Mutational analysis of a nanobody against an Ideonella DUF1801 protein

The target is a DUF1801 domain-containing protein from Ideonella.

Target sequence: MDEGAAAVQAWIEDWPDAAVRQRLRDIRALLQRCVPDGQERLSYRMPTMFRGGVVLHYAAFQQHIGLYPPVRDAALRARLAPWAGPKGNLQLRHDQPLPMDLIEAVVRARLAEQRR

Starting nanobody, numbered sequentially along the chain: QVKLQQSGGGLVQPGGSLRLSCAASESDSDIISTGWYRQAPGNQRELVATIRGDYFKKYADSVKGRFTISRDNAKNTVYLQMNNLEPGDTAVYYCNLVTLSPDGSFEDYWGQGTQVTVSS

Predicted structure:
Amino acid sequence: MDEGAAAVQAWIEDWPDAAVRQRLRDIRALLQRCVPDGQERLSYRMPTMFRGGVVLHYAAFQQHIGLYPPVRDAALRARLAPWAGPKGNLQLRHDQPLPMDLIEAVVRARLAEQRR
Amino acid sequence: QVKLQQSGGGLVQPGGSLRLSCAASESDSDIISTGWYRQAPGNQRELVATIRGDYFKKYADSVKGRFTISRDNAKNTVYLQMNNLEPGDTAVYYCNLVTLSPDGSFEDYWGQGTQVTVSS
């Protein structure tokens, strides 16, 4: 396991709440499936998937998991509105079901936005 | 542009205490996390403690039980309380602030450094 992936794993497994740890593992696994050639590391002290540039940062907070940066696709942003925070970042509340299909759409949109 | 103003360092005897402060200027970016790092001469900068929001705290093994990170949102200031100081804690201490800008991107900023010296 490379140093970046090991650091991400340690970050997630150090989280005190077991249910939140499982949500973080689920999001990590989804990123790994969508970005099999990606590189993981901590960036700005949070788990991050890269492929050339940042695909997604993710971190747990007291009441939600945050996903960064926002997607640019307008139709997808409209679908994401119920989860959007003040700056367009997603806030996935711990007390609600995790919308894995929408999170996958976010990852795919982020990948499409990075094609040059 | 966020500016960081550090204070609270100095010379202390082993077993003593110091409290470091890191005050951030106001900006339209959100503060996501703050970290304290230290660097002794000839060594790489190492992470000492972090706080995300005002709740999630992590510490290096070498300082667990002796150091406490805390945040005062009203003063936009983060503190590092250092108790039972040892000569090995002698270093320049830096605060690092991670911010979320209005466009949803991250940036970080470093304080100027504060010397802490632990000697008899």

All structures here are predicted, and every verdict on binding is computed from them rather than measured.

The first design, Arg52Tyr + Pro102Trp, gives a predicted loss. In CDR2, Arg52 lies against target Trp11, Trp15 and Phe61 and hydrogen bonds to the Ala60 backbone. Tyrosine keeps two of these aromatic neighbours but drops the bond, and the nanobody's Ser33 also loses its bonds to target Arg45. Trp102 in CDR3, like the proline, only grazes target Lys87. The lost bonds may explain the decline.

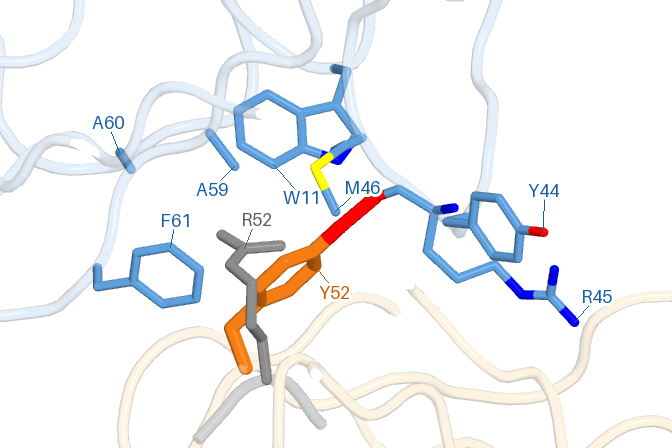
Arg52Tyr near target Trp11, Arg45 and Phe61, with the old side chain gray, the new one orange and target residues blue. Only one of the repeated predictions is pictured each time, with dashes for its possible hydrogen bonds; the discussion ignores those that don't recur across predictions.

Phe56Arg is predicted to be severely damaging. The CDR2 phenylalanine rests against target Trp15, Phe61 and Gln62, whereas arginine turns toward Asp14 and forms a salt bridge. That charge pair apparently cannot repay the lost contact with Phe61 and Gln62 and the hydrogen bonds broken elsewhere.

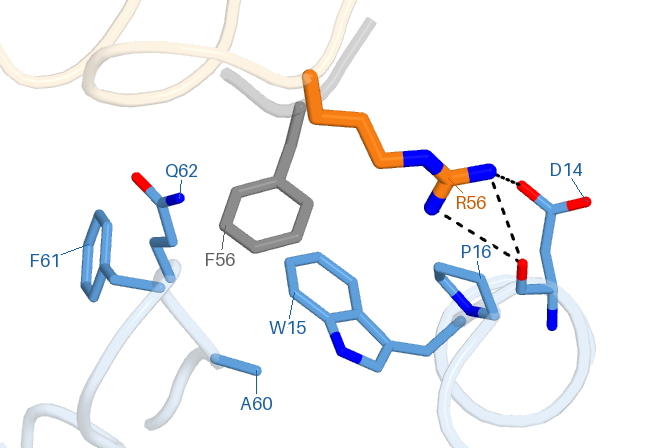
Phe56Arg beside target Asp14, Trp15 and Phe61.

The calculation strongly disfavors Asp30Ile + Ser33Arg + Gly104His + Phe106Ala. No reliable binding arrangement emerges, so only the old contacts are informative. In CDR1, Asp30 pairs with target Lys87 and Ser33 bonds to Arg45. In CDR3, Gly104 is peripheral, while Phe106 lies among target Tyr44, Met46, His57 and Tyr68. Removing an acid, placing arginine beside arginine and deleting a ring could each contribute.

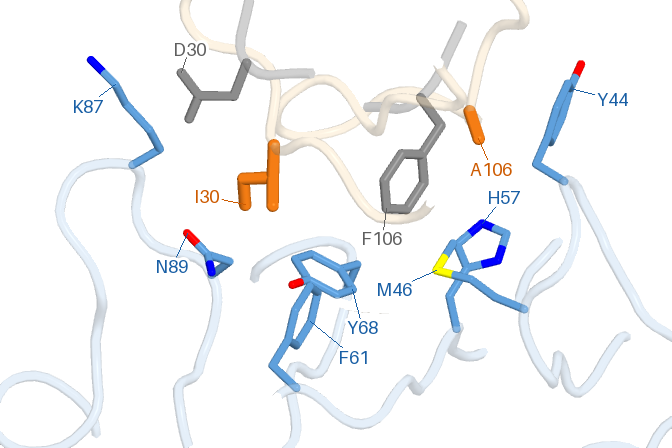
Phe106Ala and Asp30Ile with target Tyr44, Met46, Tyr68 and Lys87.

Ile32Leu + Glu107Val is predicted to be tolerated, with no clear change. Leucine in CDR1 meets target Phe61 as isoleucine does, and CDR3 position 107 merely brushes Tyr44 in either form. The starting nanobody remains the best design so far.

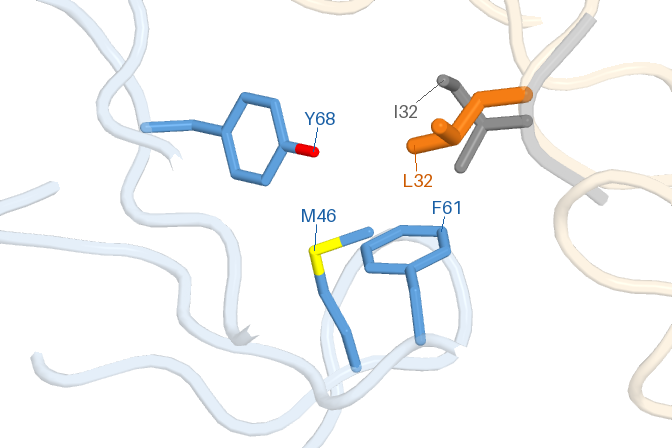
Ile32Leu near target Met46, Phe61 and Tyr68.

Arg52Phe + Asp108Glu brings a predicted gain. Phe52 gives up the bond to target Ala60 but settles among Trp11, Arg45, Met46, Ala59 and Phe61, largely nonpolar surroundings that suit a ring. In CDR3, the longer Glu108 keeps contact with target Tyr44 and reaches Arg45 to form a salt bridge. Either mutation could be responsible, and both are carried forward.

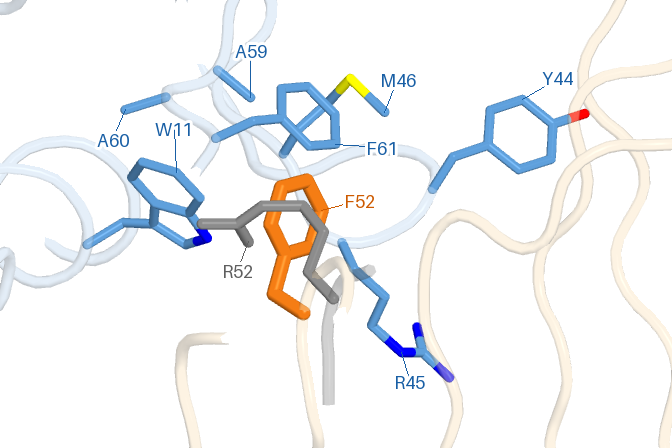
Arg52Phe among target Trp11, Met46, Ala59 and Phe61.

Asn96Asp + Leu100Phe + Ser101Thr + Pro102Ala, all in CDR3, is expected to enhance affinity. Asp96 turns a hydrogen bond with target Arg45 into a salt bridge, although Glu108 loses its own. Phe100 gives up leucine's backbone bond to target Lys87 but extends beyond Tyr68 and Lys87 to Pro70 and Asn89. Ala102 moves against Lys87, while Thr101 stays peripheral. Charge pairing and broader coverage plausibly combine, and this becomes the best design so far.

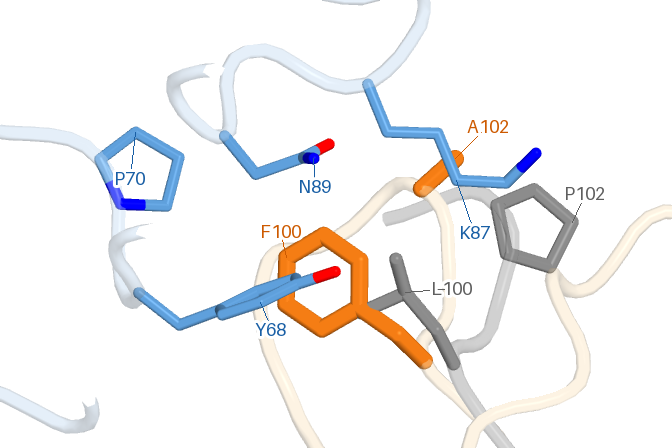
Leu100Phe and Pro102Ala beside target Tyr68, Pro70, Lys87 and Asn89.

A large predicted loss follows from Ile32Met + Thr50Leu + Phe52Tyr + Asp96Ser. Met32 exchanges target Met46 for Phe61, and Tyr52 leaves Met46, Ala59 and Phe61 for Trp15 and Arg45. Leu50 in CDR2 touches target Arg45 as threonine does, while Ser96 offers it only a hydrogen bond. The nanobody's Glu108 regains its salt bridge, so disturbed nonpolar contacts may matter more than charge.

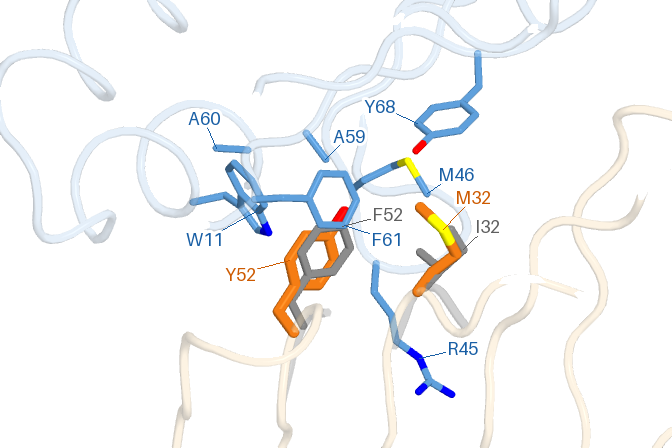
Phe52Tyr and Ile32Met near target Trp11, Met46, Phe61 and Tyr68.

Ser29Ile + Tyr55Lys + Phe100Leu + Thr101Leu leaves predicted affinity about the same. Positions 29 and 101 have little contact before or after. Lys55 in CDR2 abandons tyrosine's contacts with target Trp15 and Pro16. Leu100 no longer reaches target Pro70 or Asn89 but recovers the backbone bond to Lys87, suggesting that leucine remains a workable alternative. These mutations are not retained.

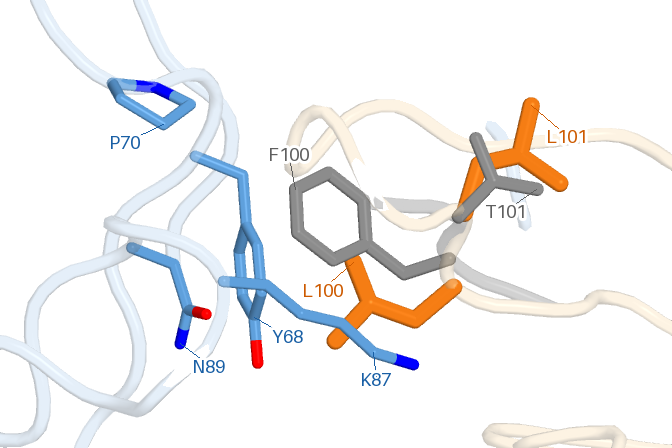
Phe100Leu and Thr101Leu beside target Tyr68, Pro70 and Lys87.

The calculation is indifferent to Phe56Lys + Asp96Asn + Ala102Ser + Phe106Ile. Lys56 leaves target Trp11 and pairs with Asp14, while the nanobody's Lys58 loses that pairing. Similarly, Asn96 only hydrogen bonds to target Arg45, and Glu108 takes over the salt bridge. Ser102 still touches target Lys87, and Ile106 keeps the ring's neighbours except Met46. Exchanging charge partners may explain the even result.

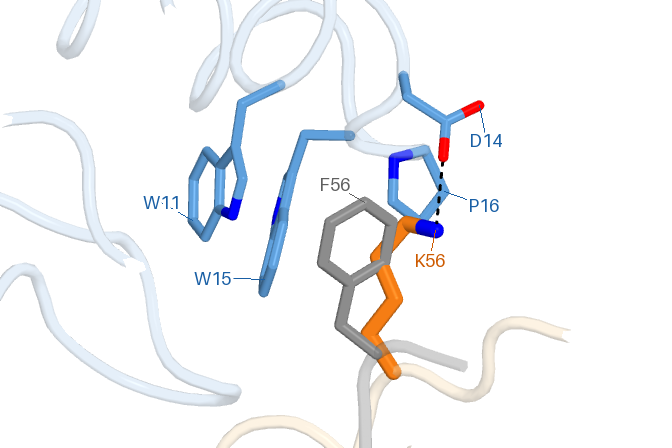
Phe56Lys near target Trp11, Asp14, Trp15 and Pro16.

Phe100Arg is inferior by the score. Arginine keeps contact with target Tyr68 and forms hydrogen bonds with Asn89 and Lys87, but it loses Pro70 and brings a positive charge close to Lys87. Repulsion and poorer nonpolar coverage probably outweigh the new bonds.

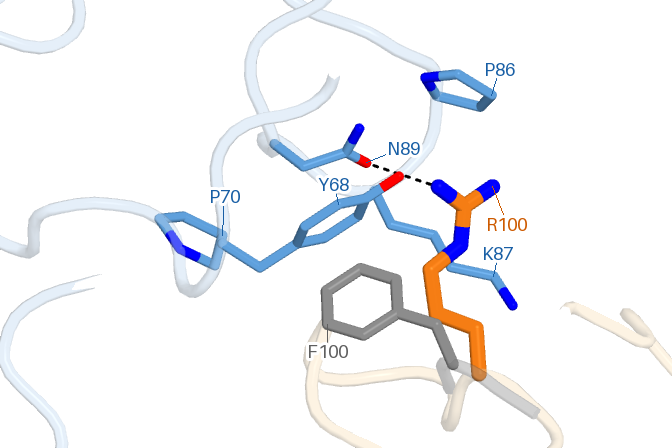
Phe100Arg with target Tyr68, Pro70, Lys87 and Asn89.

Phe100Gly is expected to reduce affinity sharply. Without a side chain, the position releases target Tyr68, Pro70 and Asn89 and scarcely reaches Lys87. The nanobody's Ile32 also loses target Met46 and Tyr68, suggesting that bulk at position 100 helps seat CDR1.

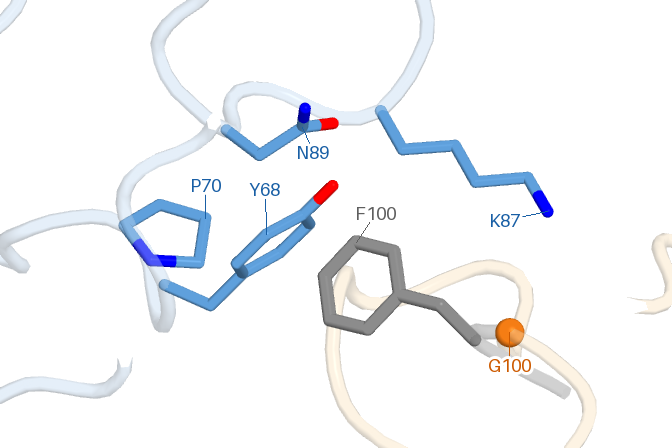
Phe100Gly beside target Tyr68, Pro70, Lys87 and Asn89.

Ile32Leu + Phe52Leu + Lys57Thr + Phe106Val is disfavored by the calculation. Leu32 loses target Met46, and Leu52 loses Met46 and Ala59 while gaining Trp15. Val106 keeps the same neighbours with a smaller side chain, and CDR2 position 57 stays off the target. Thinner nonpolar contact is a possible cause, though no single mutation can be blamed.

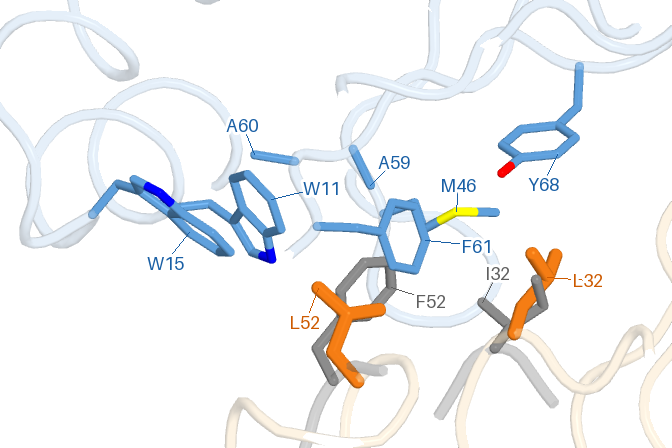
Phe52Leu and Ile32Leu near target Trp11, Trp15, Met46 and Tyr68.

Tyr55Phe is predicted to be neutral and is not carried forward. The ring still lies against target Trp15 and Gln62, losing only Pro16, so the hydroxyl appears dispensable in this setting.

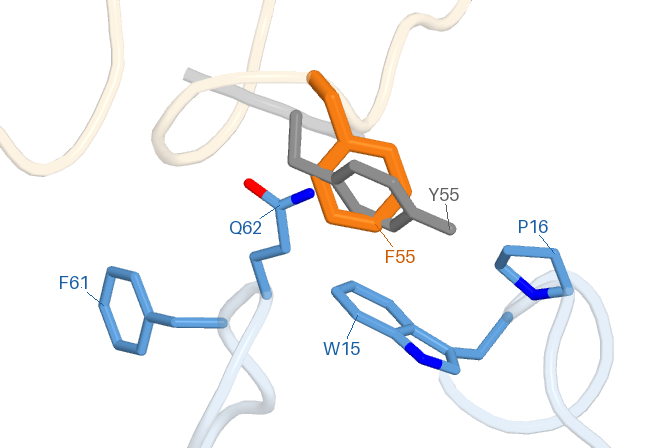
Tyr55Phe beside target Trp15, Pro16 and Gln62.

Phe52Pro is predicted to be advantageous. Proline touches only target Trp11 and Trp15, giving up Met46, Ala59 and Phe61, but the nearby CDR2 residue Asp54 now meets Phe61 and hydrogen bonds to the Gln62 backbone. Because proline restricts backbone geometry, the benefit may come from reshaping the loop. This is now the best design so far.

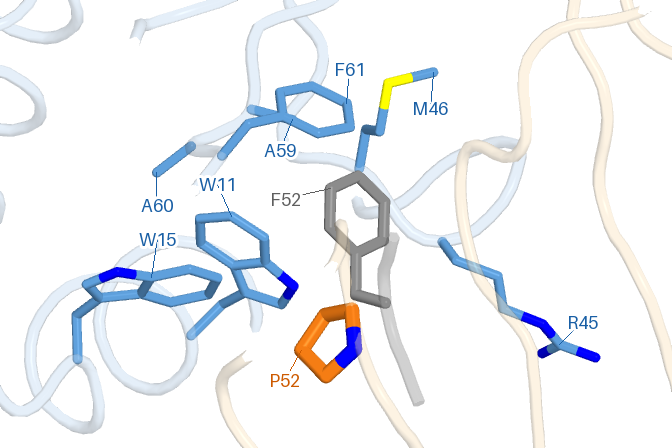
Phe52Pro among target Trp11, Trp15, Met46 and Phe61.

With Asp54Ile, the calculation returns a loss. Isoleucine cannot make a side-chain hydrogen bond and has no stable contact with target Phe61 or Gln62. The nanobody's Tyr55 also loses its bond to target Trp15 and its contact with Phe61, as though aspartate positions its neighbour.

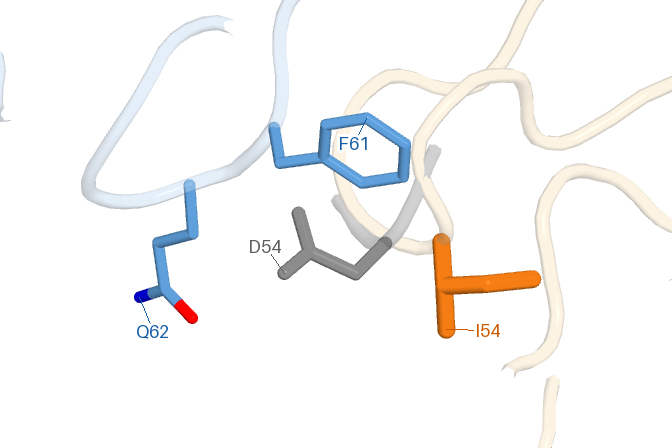
Asp54Ile near target Phe61 and Gln62.

Ile31Phe + Phe100Glu is predicted to be damaging. Position 31 in CDR1 only skims target Phe61 with either residue. Glu100 hydrogen bonds to target Asn89 and Lys87 but loses Pro70, and forms no salt bridge with the lysine. Together with the arginine result, this suggests that nonpolar surface serves position 100 better than either charge.

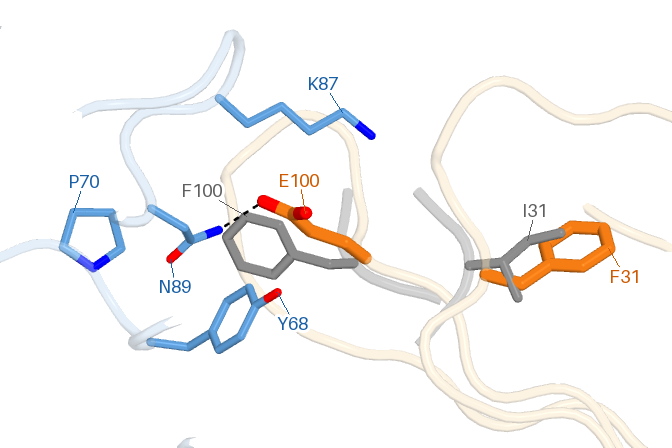
Phe100Glu and Ile31Phe with target Tyr68, Pro70, Lys87 and Asn89.

Ile32Val + Tyr55Met + Phe56Val + Lys58Trp is far inferior by the score. Val32 loses target Tyr68, and Met55 loses Trp15 and Phe61. Val56 no longer reaches target Asp14, and Trp58 forfeits lysine's salt bridge to it. Stripping aromatic and charged contacts from CDR2 together probably accounts for much of the decline.

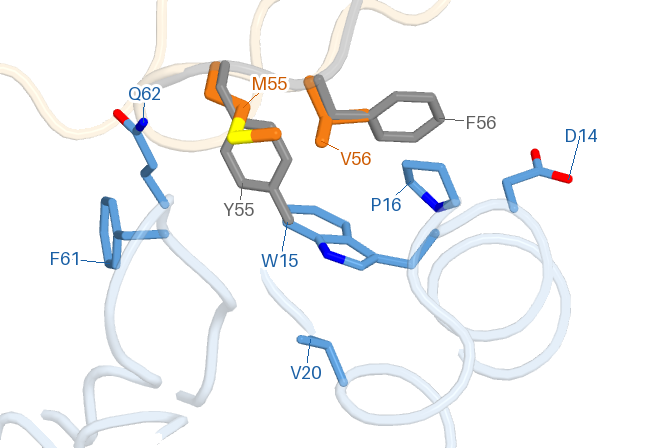
Tyr55Met and Phe56Val near target Asp14, Trp15, Phe61 and Gln62.

Asp54Thr produces a large predicted loss. Although polar, threonine does not reproduce the bond to the target's Gln62 backbone and hardly meets Phe61, while the nanobody's Tyr55 detaches from Trp15 and Phe61. Both replacements tested at position 54 are beta-branched, so loop geometry may matter alongside the missing carboxylate.

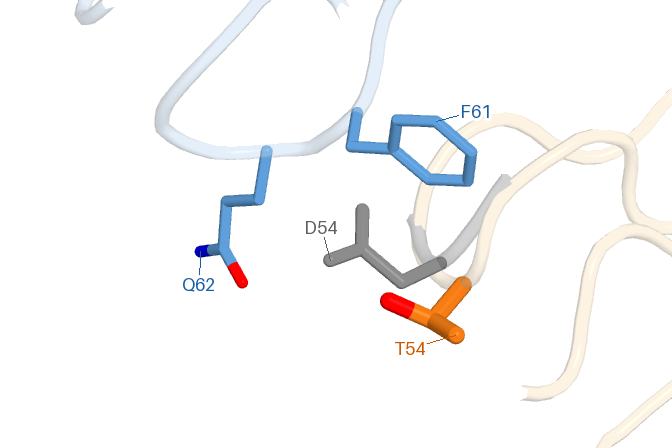
Asp54Thr near target Phe61 and Gln62.

The best design overall carries Arg52Pro + Asn96Asp + Leu100Phe + Ser101Thr + Pro102Ala + Asp108Glu. It is strongly favored over the starting nanobody, and its interface is predicted with confidence.

Final sequence: QVKLQQSGGGLVQPGGSLRLSCAASESDSDIISTGWYRQAPGNQRELVATIPGDYFKKYADSVKGRFTISRDNAKNTVYLQMNNLEPGDTAVYYCDLVTFTADGSFEEYWGQGTQVTVSS

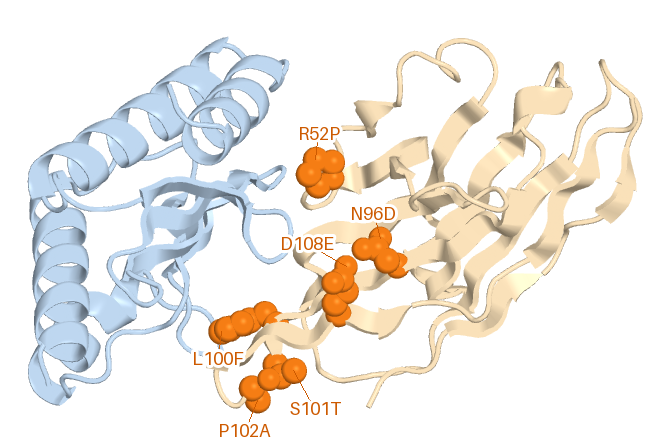
The final complex, with the target pale blue, the nanobody pale orange and side chains that differ from the start as orange spheres.

The predictions favor a nanobody that covers this target's nonpolar patches and pairs with the charges around them. Position 100 needs a large hydrophobic side chain, phenylalanine or perhaps leucine, against target Tyr68 and Lys87. Phe106 covers target Tyr44, Met46, His57 and Tyr68, with isoleucine tolerated in one combination, and Ile32 adjoins the same patch. In CDR2, the preferred arrangement is Pro52 against target Trp11 and Trp15, Asp54 bonding to the Gln62 backbone, and rings at 55 and 56 around Trp15. Acids at 96 and 108 pair with target Arg45, Asp30 with Lys87, and Lys58 with Asp14.

The predictions argue against glycine or a charged residue at 100, isoleucine or threonine at 54, and arginine at 56. Tyrosine at 52 and small residues at 106 also warrant caution, although they appear only alongside other mutations.